# A minibinder for an actinomycete peptidoglycan-binding protein

Our target was a peptidoglycan-binding protein from Actinomycetes, or possibly one domain of it. Its site was largely helical, with hydrophobic side chains bordered by acidic ones.

Target sequence: MRRLRVSAGLLVATAAMAVAGAPMAHASGNESPQYWNPICLAHGSQNWTVDGGTIPVPTEQLQYGNPYGTADCVEFLQALLGIPEDGSFGPQTNAAVRSFQQANLVRGYCGPVDGIVGPRTWFCLMAQN

Starting minibinder, 69 residues: DDISEEERKEEMKKLRKALAKLKRIIRFLKKKLKKLPESETELRDGSKFFIKKGKEAYEEYDKELKKLQ

A model of the two together, with the target as the first chain:
């Protein structure tokens, strides 16, 4: 039995319910992020849609050398990438973002391999695959 | 359910990746929760909620992974 429709549907209801209970409750009904952080999203979020799937992603654009990213969102990014969560967008974080972008380039909607975390890359980092 | 050995292996790989990521995010949220002042009730409650939901998701994915093994 194909219970793994979790990625396509209601068995991922846990993730949908998780979204519904967040500080982003006013976006309830846009459930899909599997990897959530209300602390980063409190610094700003926007709904991002790919193929009918809509999730709230951070508005912060993170990149090497950009002083405007918050430590809260850089730490979240680092946790999503599985690297040390030091809150500093350094060369290791840049390399990890570029590796993620390269590995997902074929999907067509995760962003180019540029080391810049905008809404496209945020979406693919946070959405269920 | 008629899935090939290749499809089974691919699904197991996806589940293992999801489990590892869930574990990292749950750990991350627990660390952030410990640092939030008690006055940040909305962020604390949201963090507790997502930790709970993340653990529930982990149990479901782990259950599905075991079915494929």
């Amino acid at each position: 039995m194909r219970r793994l429709r979790v990625s396509a549907g209601l068995l991922v209801a846990t993730a949908a319910m998780a979204v519904a209970g967040a500080p982003m409750a006013h976006a309830s009904g846009n459930e899909s992020p599997q990897y959530w952080n209300p602390i980063c999203l409190a610094h700003g979020s926007q709904n991002w849609t790919v193929d009918g799937g809509t999730i709230p992603v951070p508005t912060e654009q993170l990149q090497y050398g950009n002083p405007y990213g918050t430590a809260d969102c850089v730490e979240f990014l680092q946790a999503l990438l599985g690297i040390p969560e030091d809150g500093s967008f350094g060369p290791q974080t840049n390399a990890a973002v570029r590796s993620f972008q390269q590995a997902n380039l074929v999907r067509g909607y995760c962003g180019p391999v540029d080391g810049i975390v905008g809404p496209r890359t945020w979406f693919c980092l946070m959405a269920q695959n | 359910d008629d899935i090939s050995e290749e499809e089974r292996k691919e699904e197991m790989k996806k589940l293992r990746k999801a489990l590892a990521k869930l574990k990292r995010i749950i750990r991350f949220l627990k660390k952030k929760l410990k640092k939030l002042p008690e006055s940040e009730t909305e962020l604390r409650d949201g963090s507790k909620f997502f930790i709970k939901k993340g653990k529930e998701a982990y149990e479901e994915y782990d259950k599905e992974l075991k079915k494929l093994q």

All structures and outcomes here were computed rather than measured, with each effect judged by comparing predicted interfaces.

The binder began with two helices joined by a loop. The first lay along target Y35, A79 and L80, while the second met target W36 and P38. Each step made several replacements in the best design so far.

## Along the first helix

We began with R to Q at position 24, F to R at position 28 and F to L at position 49, which came out far behind in the prediction. Binder R24 had hydrogen-bonded to the backbone of target A79 and L80, and binder F28 had rested against target F76 and A79. Disturbing either could explain why the variant had no reliable placement.

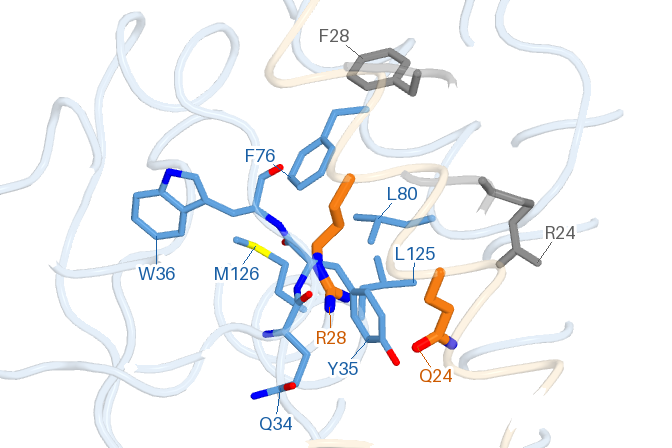
Positions 24 (R to Q) and 28 (F to R), old side chains gray and new orange, with target F76 and L80 in blue. In every panel, a dashed line is a polar contact in that particular model; a bond that most other predictions lack is treated as absent in the text.

Next, I to F at position 25, A to T at position 57 and K to H at position 67 also fell far behind. Only binder I25 had made steady contact, against target Y35, A79 and L80, where a rigid ring may have been too bulky.

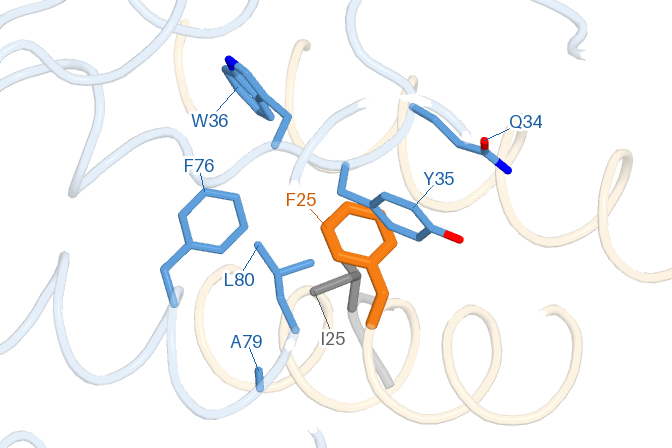
I to F at position 25, with target Y35, A79 and L80.

D to Q at position 1, A to L at position 18, L to V at position 22 and R to K at position 24 finished far behind. Binder L22 had leaned on target Y35, which valine might reach less easily. Lysine kept the charge at 24 but lacked arginine's branched array of hydrogen-bond donors.

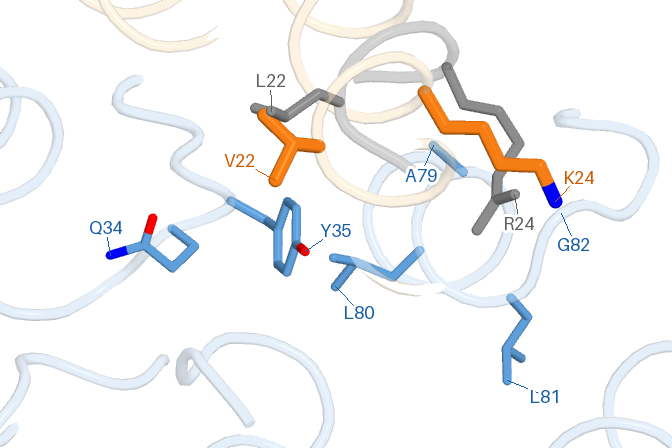
Positions 22 (L to V) and 24 (R to K), with target Y35 and L80.

The prediction put D to E at position 1, E to M at position 11, R to H at position 24 and K to E at position 53 far behind. Among these, only binder R24 had steadily touched the target, and histidine was perhaps too short to reach the same backbone.

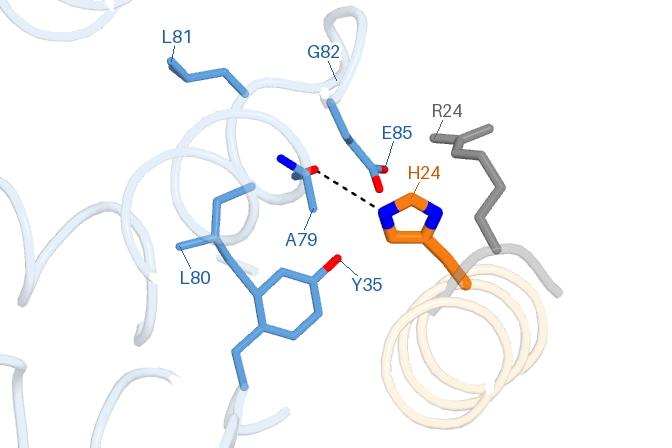
R to H at position 24, with target A79 and L80.

With E to L at position 11, K to Y at position 32 and A to L at position 57, the design came out far behind. Binder K32 had formed salt bridges with target D72 and E75, which an uncharged tyrosine could not preserve.

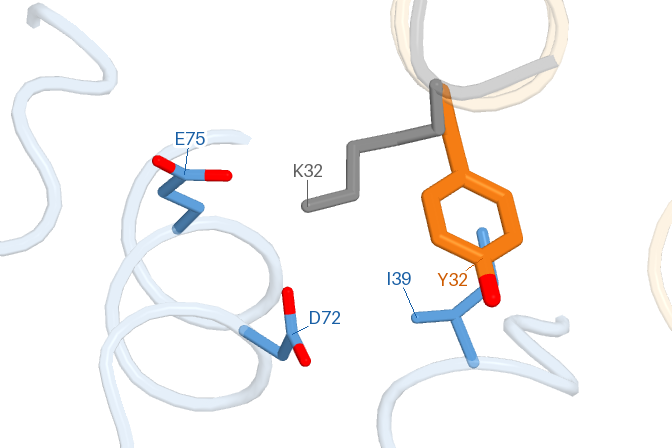
K to Y at position 32, with target I39, D72 and E75.

## Around target W36, N37 and P38

On the second helix, S to A at position 47, F to L at position 49 and F to M at position 50 came out behind. Binder F50 had lain against target W36 and P38. The variant's placement was uncertain, but flexible methionine may have suited those rings less than a flat aromatic face did.

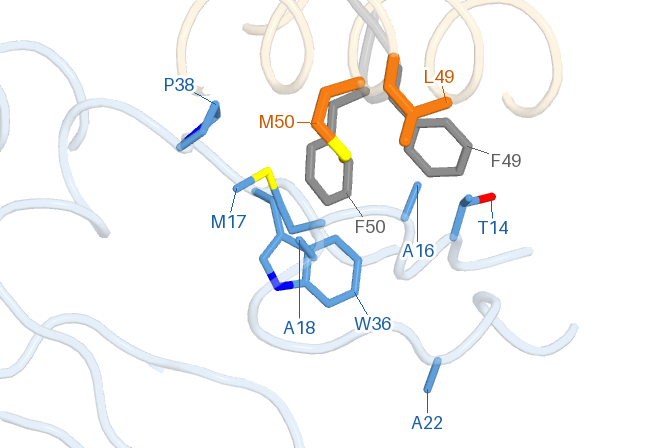
Positions 49 (F to L) and 50 (F to M), with target W36 and P38.

L to A at position 29, F to K at position 49 and K to R at position 53 left the design far behind. Binder L29, on the first helix, had touched target N37, and alanine possibly left a gap there. The other two had lacked steady contacts.

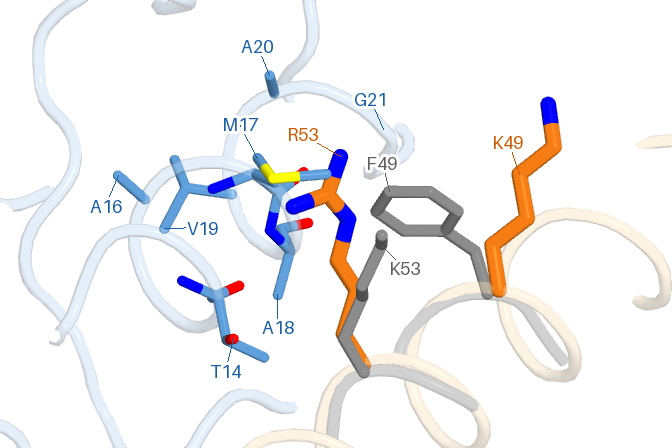
Positions 49 (F to K) and 53 (K to R), with target A16 and M17.

I to V at position 25, G to Q at position 46 and F to Y at position 50 came out ahead, and all were carried forward. In a shifted pose, binder Y50 retained target W36 and P38 and added a hydrogen bond to target H26. Binder Q46 settled against target P38, which glycine had only grazed, while the smaller binder V25 kept target Y35 but lost A79 and L80. Fuller second-helix contact plausibly helped, though no replacement was tested alone.

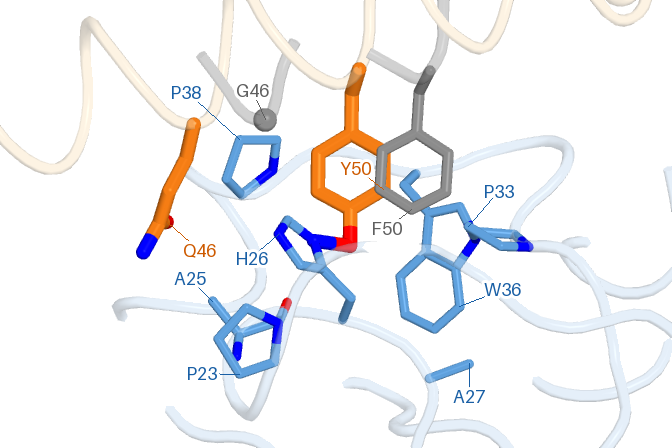
Positions 46 (G to Q) and 50 (F to Y), with target H26, W36 and P38.

## The first helix and adjoining loop

The next step, K to S at position 14, R to A at position 24 and F to G at position 28, landed far behind. It removed the binder side chains that had met target A79 and its neighbours, and glycine may also have loosened the helix.

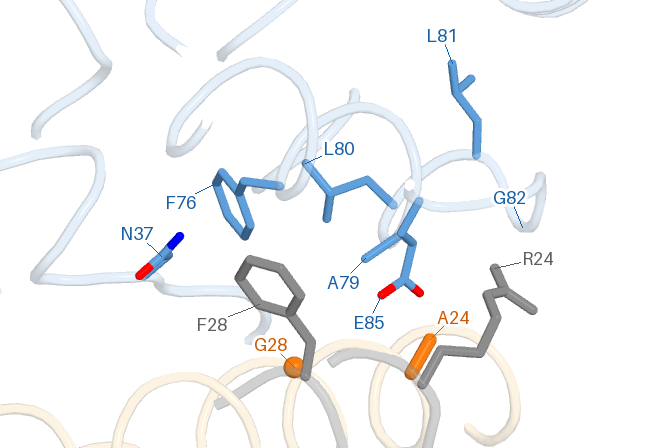
Positions 24 (R to A) and 28 (F to G), with target F76, A79 and L80.

E to L at position 7, R to L at position 24, V to I at position 25 and F to L at position 49 trailed by a wide margin. Isoleucine merely restored the starting residue, but leucine's side chain could not reproduce binder R24's hydrogen bonds. Binder F49 had by then been touching target H26, another possible loss.

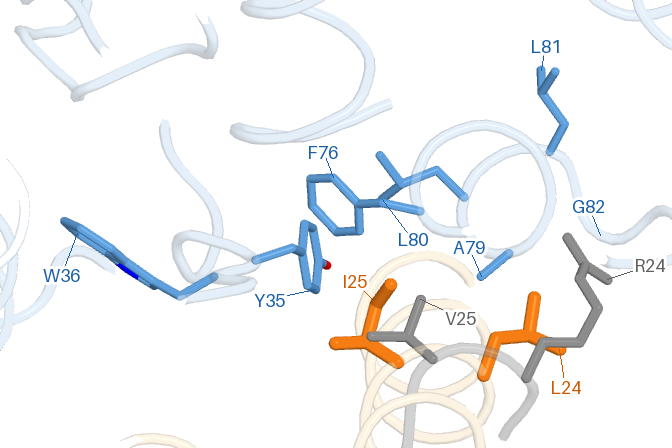
Positions 24 (R to L) and 25 (V to I), with target Y35, A79 and L80.

Then E to D at position 7, L to N at position 29 and L to K at position 36 came out far behind. The binder leucines had contacted target N37 and I39 respectively, and polar replacements may have covered that surface poorly.

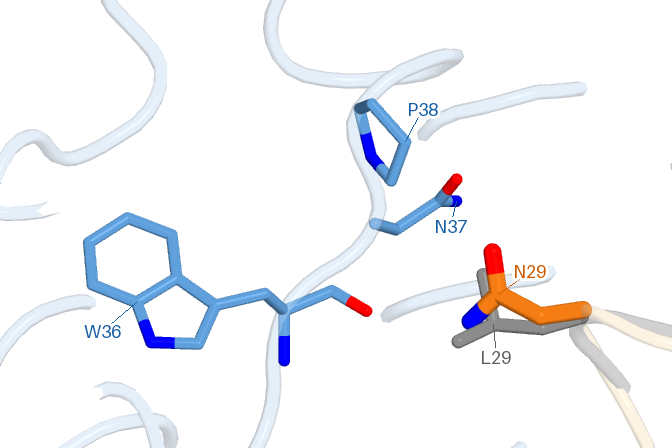
L to N at position 29, with target W36, N37 and P38.

## From target Q34 across to E85

R to P at position 27, L to M at position 29, Q to A at position 46 and K to R at position 53 moved ahead in the prediction, giving the best design so far. The pose shifted, bringing binder R53 and L22 against target Q34 and adding hydrogen bonds from binder A18's backbone to target Y35 and from binder K21 to target A127's backbone. Binder A46 stayed on target P38, which binder M29 only brushed. These gains perhaps outweighed losing binder R27's salt bridge to target E85, though they did not explain why a helix tolerated proline.

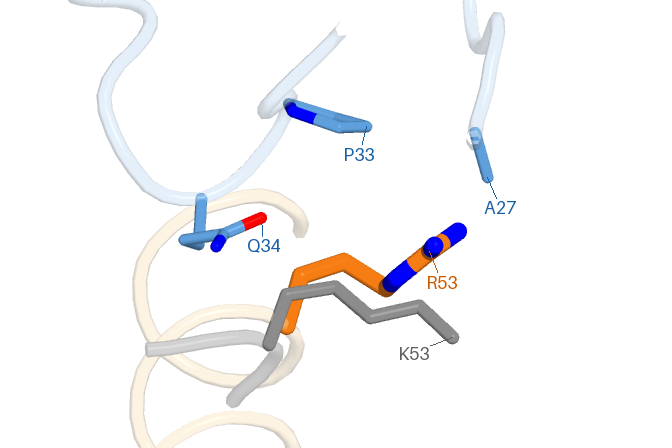
K to R at position 53, with target P33 and Q34.

From there, R to Q at position 24, K to A at position 31, E to V at position 42 and S to N at position 47 dropped far behind. Besides disturbing binder R24 again, this removed the charge that had paired binder K31 with target E85. Either could have mattered.

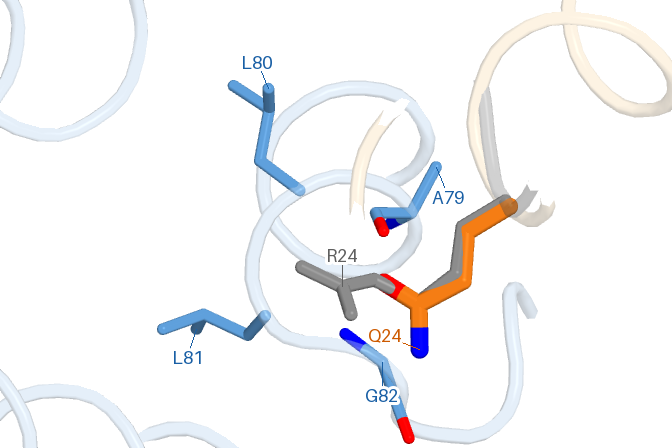
R to Q at position 24, with target A79, L80 and G82.

## Target P38, I39 and the edges of the site

D to S at position 1, L to M at position 36 and S to T at position 47 came out far behind. Binder M36 still met target I39, and binder T47 grazed target P38. However, the pose moved, and binder K21, F28 and Y50 lost contact with target L80, E85 and P33 respectively, suggesting a cost spread across the interface.

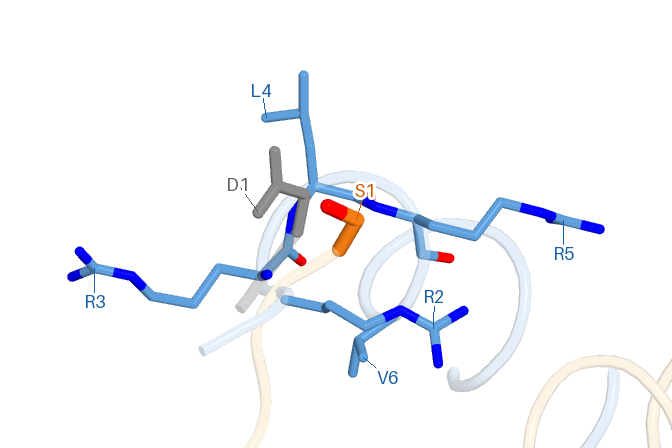
D to S at position 1, with target R2 through V6.

The prediction also placed D to E at position 45, S to T at position 47 and F to D at position 49 far behind. Binder S47 had only skimmed target P38 and I39, and the others had no steady partners. With no dependable new pose, the contacts left this unexplained.

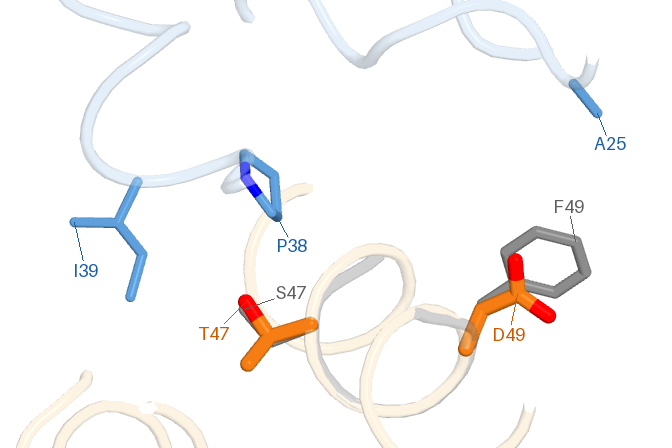
Positions 47 (S to T) and 49 (F to D), with target P38 and I39.

A to R at position 18, K to R at position 31 and D to E at position 45 came out ahead and were kept. Where binder A18's backbone had bonded to target Y35, the long arginine lay against target Q128 and hydrogen-bonded to N129. Binder R31 maintained the salt bridge to target E85, and binder E45 made no steady contact. The added reach at 18 was a plausible cause, though not an isolated one.

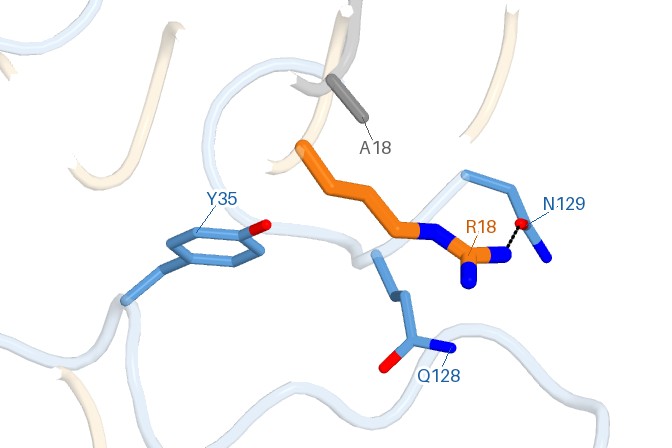
A to R at position 18, with target Y35, Q128 and N129.

A to Q at position 46, S to T at position 47 and G to K at position 54 fell far behind. Glutamine at 46 had been accommodated earlier, so suspicion rested more on branched threonine beside target P38, or on lysine crowding target Q34, which glycine had scarcely touched.

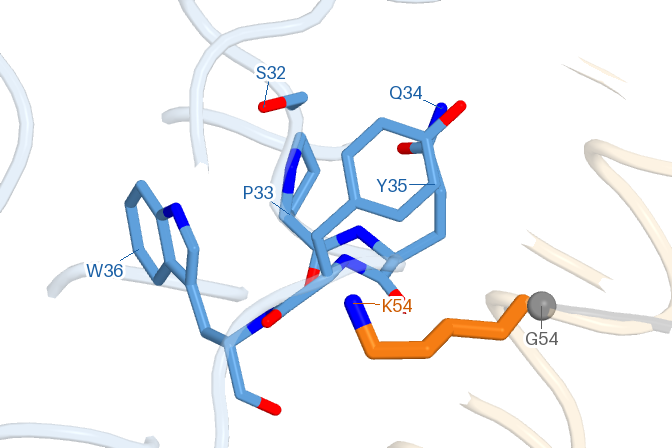
G to K at position 54, with target P33, Q34 and Y35.

## The whole interface

The overall best came from the step that introduced binder R18, R31 and E45, and it finished far ahead of the start in the prediction.

Its sequence: DDISEEERKEEMKKLRKRLAKLKRVIPFMKRKLKKLPESETELREASKFYIKRGKEAYEEYDKELKKLQ

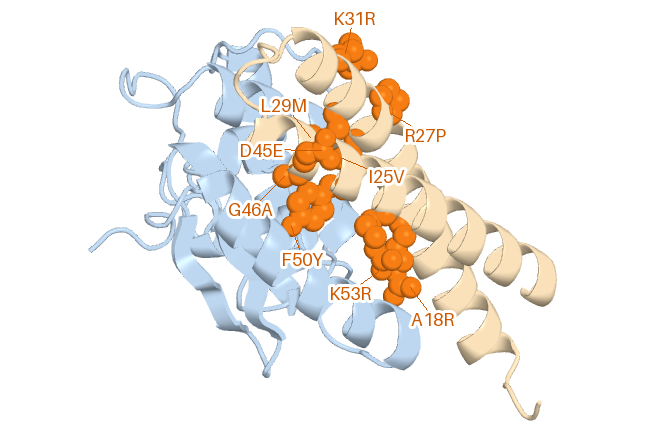
The final complex, target pale blue and binder pale orange, with side chains that differ from the start as orange spheres.

So what did this target want? On the binder's first helix, the predictions favored arginine at 24, donating hydrogen bonds to the backbone of target A79 and L80, beside an aromatic ring at 28. They favored positive charges at 31 and 32 facing target E85, D72 and E75, and long hydrogen-bond donors at 18 and 21 reaching the target's C-terminal end.

Nonpolar side chains at binder positions 22, 29, 36 and 43 covered the target from Q34 to A42. Against target W36 and P38, the predictions favored an aromatic residue at binder position 50, with alanine or glutamine accommodated at 46.

Because replacements always came in groups, the cautions remained inferences. Every variant that replaced binder R24 came out far behind, even with lysine, and every one that replaced binder S47 trailed too. The predictions also argued against bulk at binder positions 25 and 54, polar residues at 29 and 36, and losing the positive charges opposite the target's acidic edge.